The target is a DNA-packaging protein.

Target sequence: MDKAAKLVILKQDLQMLTTANDEYLGTLLDLAAAAIQREGIQLIEDDTECDMAVIQYAAYLFRKRAAADTTMPRFLRWNLNNLLFSQKARAEDDV

Starting binder sequence: QVFRNRAEYLAALREGYAQFNRDMQGVADRNADSGDEDDVERQMNRVYQKLLRKLRQLEARYRASMAAQQ

All structures and binding outcomes here are computed predictions, not experimental measurements.

The first candidate carries Y48F, and its predicted binding remains comparable to that of its parent, the starting binder. Binder Tyr48 lies against target Met52, Gln56, Phe75 and Asn79, and phenylalanine keeps all but Gln56. The ring therefore seems to matter more than its hydroxyl. The parent keeps Tyr48.

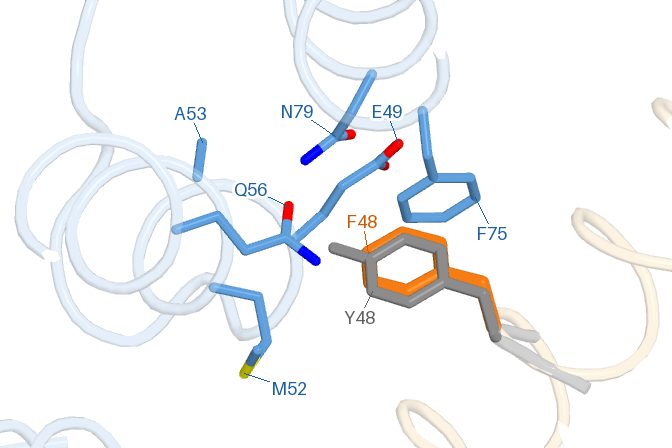
Y48F near target Met52, Gln56, Phe75 and Asn79, with the old side chain gray, the new one orange and target residues blue. Throughout, dashed lines are the polar contacts of just the one model drawn; the text goes by what most predictions agree on, which may be fewer bonds.

The pair Y48W and E59F ranks below the parent in predicted binding. Binder Trp48 misses target Phe75. Further along the second helix, Phe59 rests on target Asp46, while binder Arg63 loses its salt bridge to that residue and Leu52 leaves target Thr48. Either replacement could be responsible.

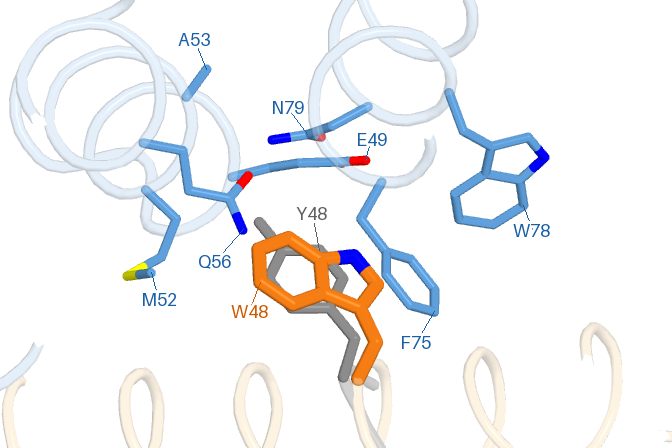
Y48W near target Met52, Gln56, Phe75 and Asn79.

The Y17L candidate is expected to bind far less tightly than the parent. Tyr17, on the binder's first helix, touches target Ile9, Gln12 and Asp13 and hydrogen-bonds to Asp13. With leucine, the binder cannot be placed reliably, which suggests that the tyrosine is an anchor.

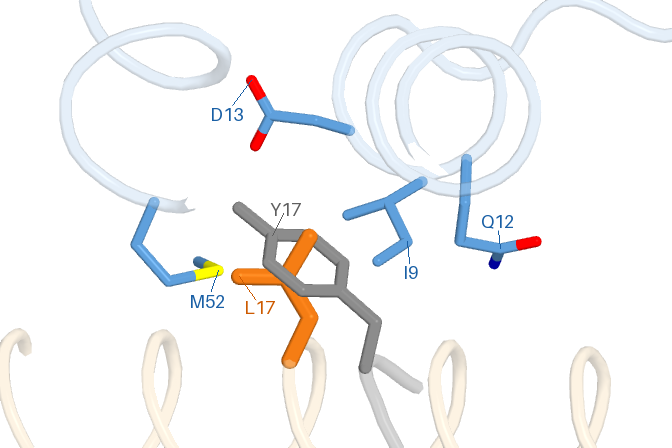
Y17L near target Ile9, Gln12 and Asp13.

Y48L is predicted to reduce affinity greatly. Of the tyrosine's target partners, binder Leu48 retains only Asn79. New contacts elsewhere, including a salt bridge from binder Arg56 to target Glu49, do not compensate. A branched aliphatic side chain apparently cannot span the surface that a flat ring covers.

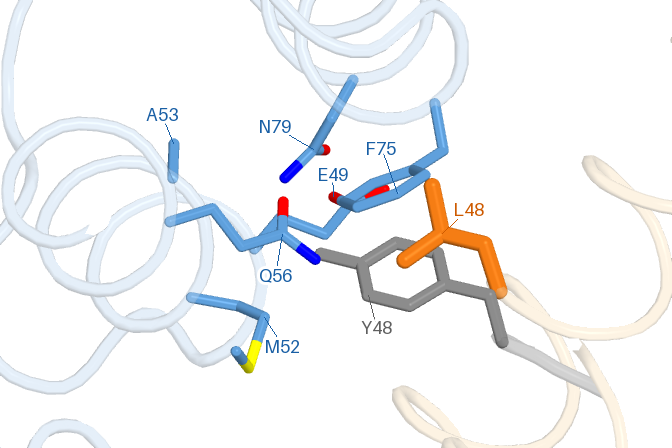
Y48L near target Met52, Phe75 and Asn79.

The binder with R6E and Y48L falls far short of the parent in predicted binding. Its Leu48 again reaches only target Asn79, and Glu6 turns a salt bridge with target Asp2 into a meeting of like charges. Since Y48L alone is already very costly, this says little about the charge reversal.

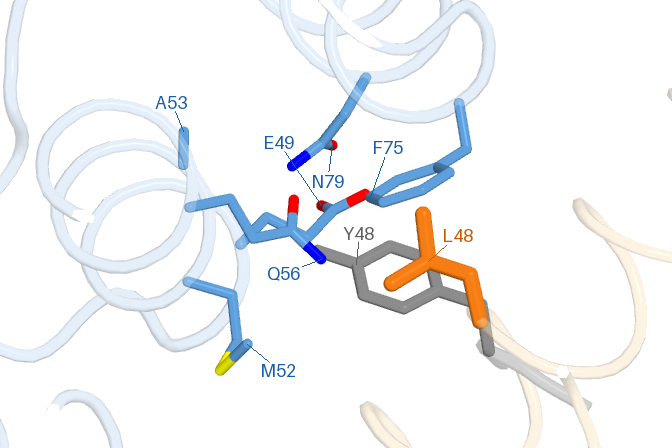
Y48L beside target Met52, Gln56 and Asn79.

Introduced together, Y17T and R63D impair predicted binding. Binder Thr17 still touches target Ile9 and Gln12 but appears too short to reach Asp13. Binder Asp63 gives up the salt bridge to target Asp46. Both losses may contribute.

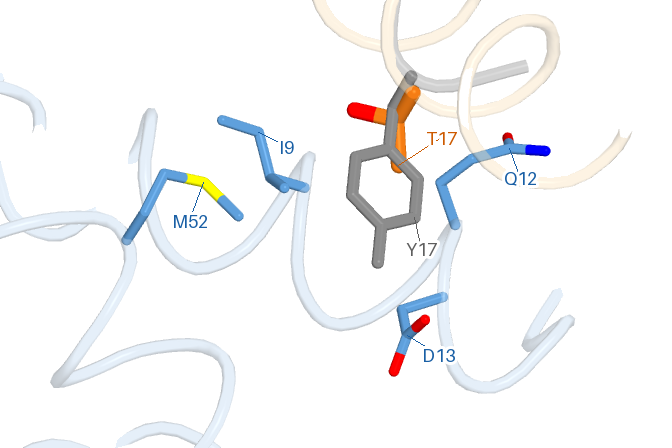
Y17T near target Ile9, Gln12 and Asp13.

After R6K and Y48N, modelled binding deteriorates sharply. Binder Lys6 preserves the salt bridge to target Asp2, so suspicion falls on position 48. There, asparagine hydrogen-bonds to target Gln56 and Asn79 and touches Phe75, but loses Met52. Polar bonds seem a poor exchange for the ring's packing.

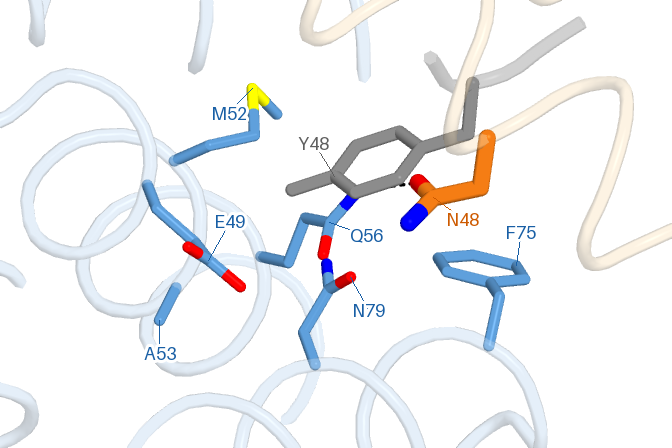
Y48N near target Met52, Gln56, Phe75 and Asn79.

The combination of R6E and M44Q outperforms the parent in predicted binding. Binder Met44 only grazes target Phe75, whereas Gln44 settles against it, and binder Arg14 gains contact with target Gln12. Binder Glu6, however, trades the salt bridge to target Asp2 for a like-charge approach, so the contacts explain the gain only partly. Neither replacement can be credited alone, and both pass into the new parent.

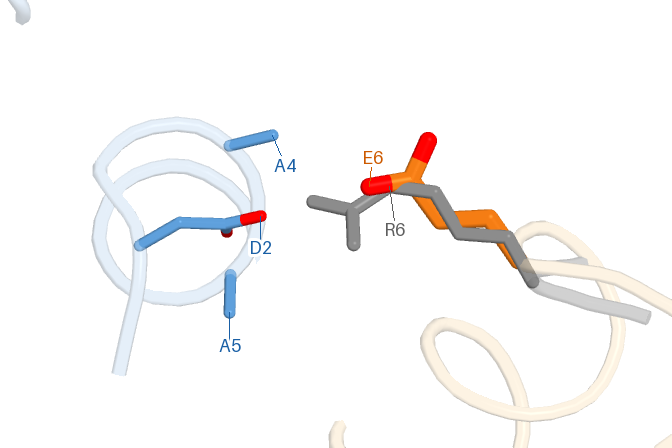
R6E near target Asp2, Ala4 and Ala5.

The E41M candidate is expected to bind more tightly than the parent. Binder Glu41, on the second helix, forms a salt bridge with target Arg74, while methionine lies across target Arg74, Phe75 and Trp78. A flexible nonpolar side chain probably suits this aromatic patch better than a charge does. E41M is carried forward.

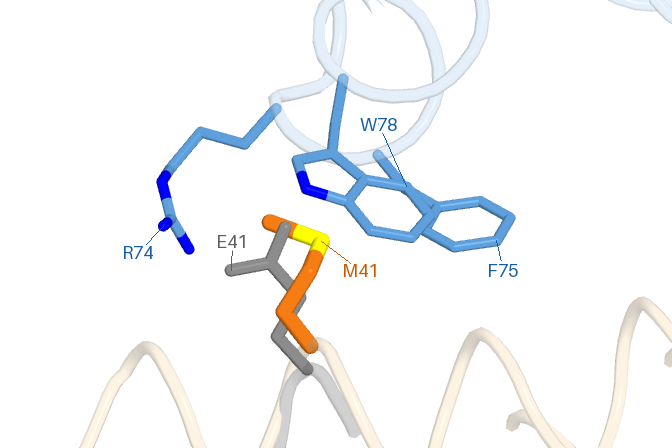
E41M near target Arg74, Phe75 and Trp78.

Q44I with N45R is predicted to reduce affinity greatly. In the parent, Gln44 touches target Phe75 and Asn45 touches target Trp78. Neither new residue holds a lasting contact, and binder Met41 also loses target Phe75. Withdrawal from the aromatic patch is a likely cause.

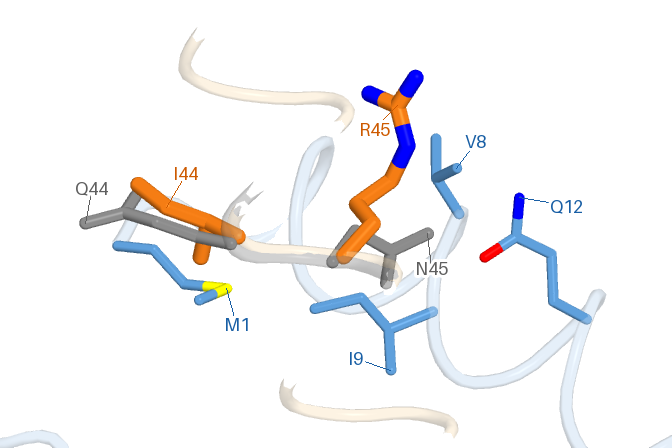
Q44I and N45R, with the old binder overlaid on the new pose and target Met1, Val8, Ile9 and Gln12 drawn.

The binder with E59F and R63W underperforms the parent in computed binding. Its Phe59 rests against target Asp46, removing a like-charge approach, but Trp63 finds no stable partner where arginine forms a salt bridge to that aspartate. This acidic loop residue seems better served by a positive charge than by aromatic rings.

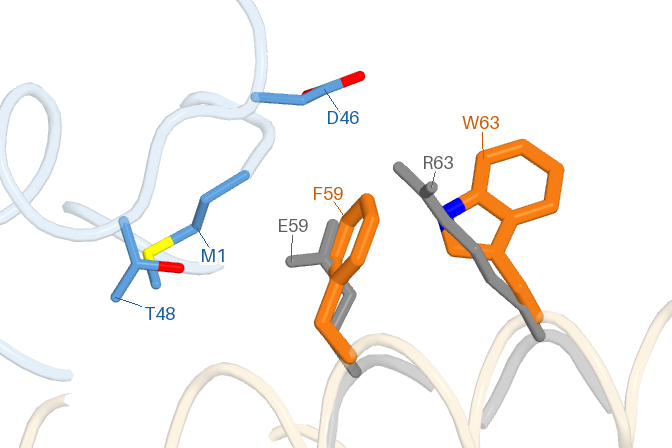
E59F and R63W near target Met1, Asp46 and Thr48.

Placed in the parent, L13F and R14M severely impair predicted binding. Binder Phe13 exchanges target Ala5 for Met1, Ile9 and Met52, while binder Met14 extends from target Val8 to Ile9 and Gln12. Other contacts also appear, but binder Leu10, Tyr17 and Leu52 lose target Val8, Gln12 and Thr48, respectively. The new packing may come at the expense of a better existing fit.

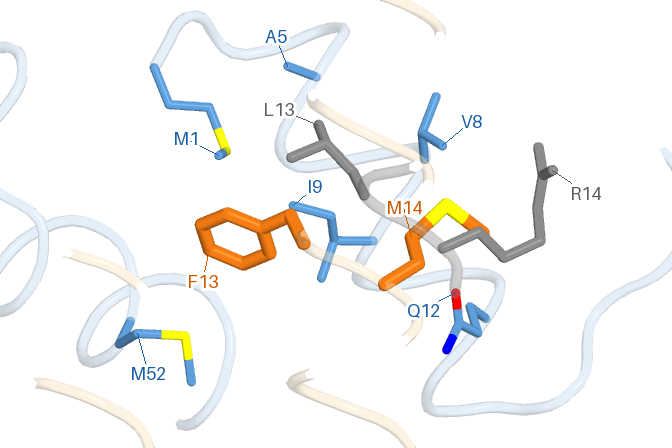
L13F and R14M near target Ala5, Val8, Ile9, Gln12 and Met52.

With N21Q and Q44M, predicted binding improves. Binder Asn21 hardly reaches the target, but glutamine, one methylene longer, hydrogen-bonds to target Gln12 and the backbone of Asp13. The restored Met44 sits against target Phe75, joined by binder Met24, and binder Tyr48 gains a hydrogen bond to target Asn79, although Arg14 leaves target Val8. The added reach is a plausible explanation, but it is not tested alone. This candidate becomes the parent.

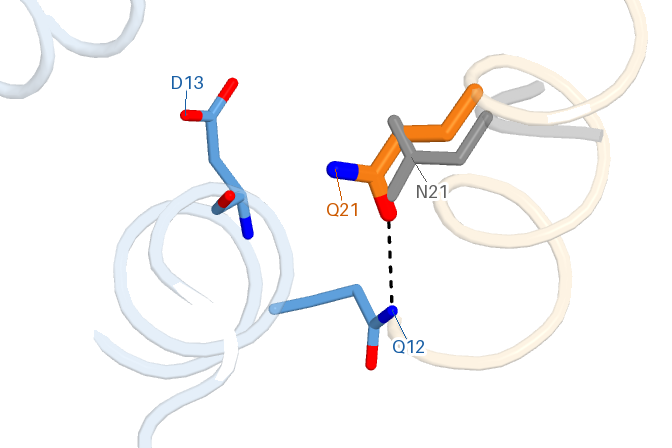
N21Q near target Gln12 and Asp13.

The pair R14H and F20Q trails the parent in predicted binding. Binder His14 hydrogen-bonds to target Gln12 and Asp13, where arginine simply touches Gln12. Binder Phe20 only brushes target Gln56, while Gln20 meets target Phe75 and bonds to Asn79. The binder also sits differently, so these bonds belong to another, apparently less favorable, arrangement.

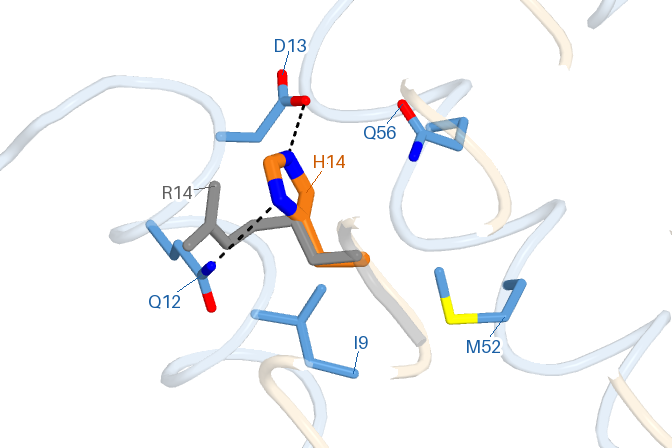
R14H near target Ile9, Gln12 and Asp13, with the old binder overlaid on the new pose.

The candidate with L10V and N45L is expected to bind far less tightly than the parent. The shorter binder Val10 keeps target Val8 but loses Ala5. Binder Leu45 touches target Trp78 just as asparagine does, while Tyr48 loses its hydrogen bond to target Asn79. These modest changes do not fully explain so large a drop.

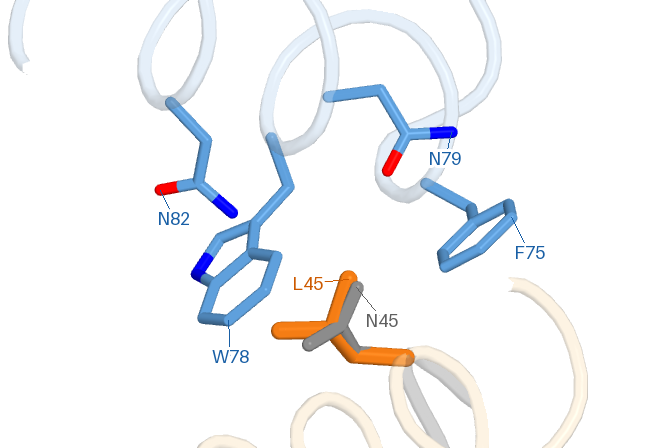
N45L near target Phe75, Trp78 and Asn79.

E6F with L52R is predicted to lower affinity greatly. Binder Phe6 touches target Ala4 and removes the like charge near Asp2. Binder Arg52 gains a salt bridge to target Glu49 but loses leucine's contact with Met52. Binder Gln21 also loses its bond to the target backbone, and Arg56 leaves target Thr48. Better charge pairing apparently cannot offset the disturbed fit.

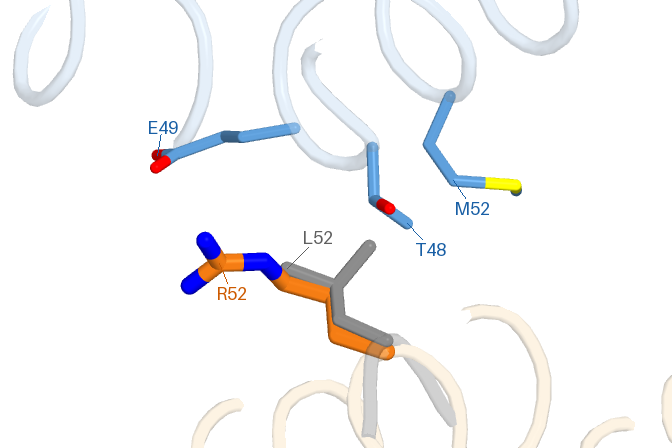
L52R near target Thr48, Glu49 and Met52.

The binder with Q19A and L55F roughly matches the parent in predicted binding. Its position 19 has no persistent target contact either way. Binder Phe55 keeps target Ile9 and Met52 but loses Thr48, while binder Leu13 gains target Ile9 and Leu51 loses target Met52. Gains and losses seem to balance, and the parent is retained.

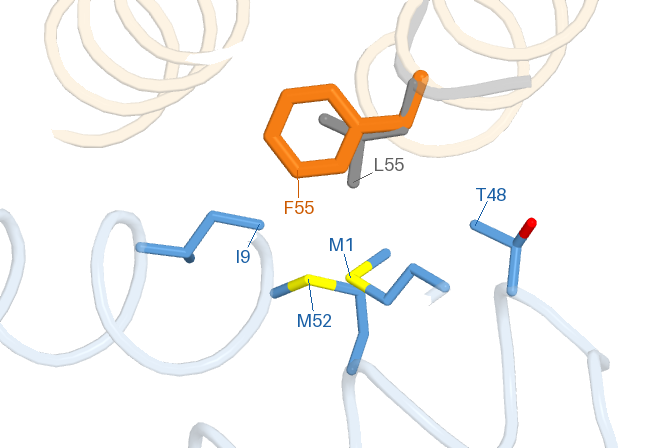
L55F near target Ile9, Thr48 and Met52.

The best design overall is the candidate produced by N21Q and Q44M. It differs from the start by R6E, N21Q and E41M, since position 44 returns to methionine. Its predicted binding is far better than the start's, and its interface is modelled with confidence.

Final binder sequence: QVFRNEAEYLAALREGYAQFQRDMQGVADRNADSGDEDDVMRQMNRVYQKLLRKLRQLEARYRASMAAQQ

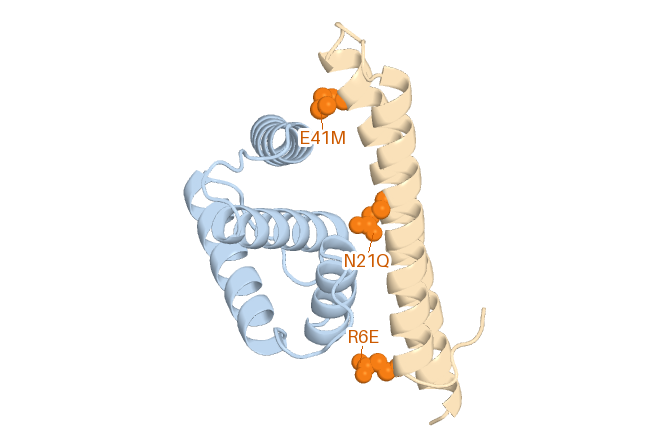
The final complex, with the target pale blue, the binder pale orange and side chains that differ from the start as orange spheres.

Against this target, the predictions favor an aromatic anchor on each of two binder helices. Position 17 favors tyrosine, which covers target Ile9 and Gln12 and bonds to Asp13. Position 48 favors a tyrosine or phenylalanine ring against target Met52, Phe75 and Asn79. Around these, binder leucines 10, 13, 51, 52 and 55 supply nonpolar packing, with phenylalanine tolerated at 55.

At the target's Phe75 and Trp78 patch, the predictions favor methionine at binder position 41, accompanied in the best design by Met24, Met44 and Asn45. That design also pairs binder Gln21 with target Gln12 and Asp13, binder Glu37 with target Arg74, and binder Arg63 with target Asp46. A salt bridge from binder position 6 appears dispensable.

The clearest thing to avoid is a smaller, nonaromatic residue at binder position 17 or 48. Paired replacements also argue, less directly, against shortening Leu10, enlarging Leu13, putting a charge at 52, combining Ile44 with Arg45, or removing Arg63. The predictions tend to reward added contacts when the existing anchors and packing stay in place.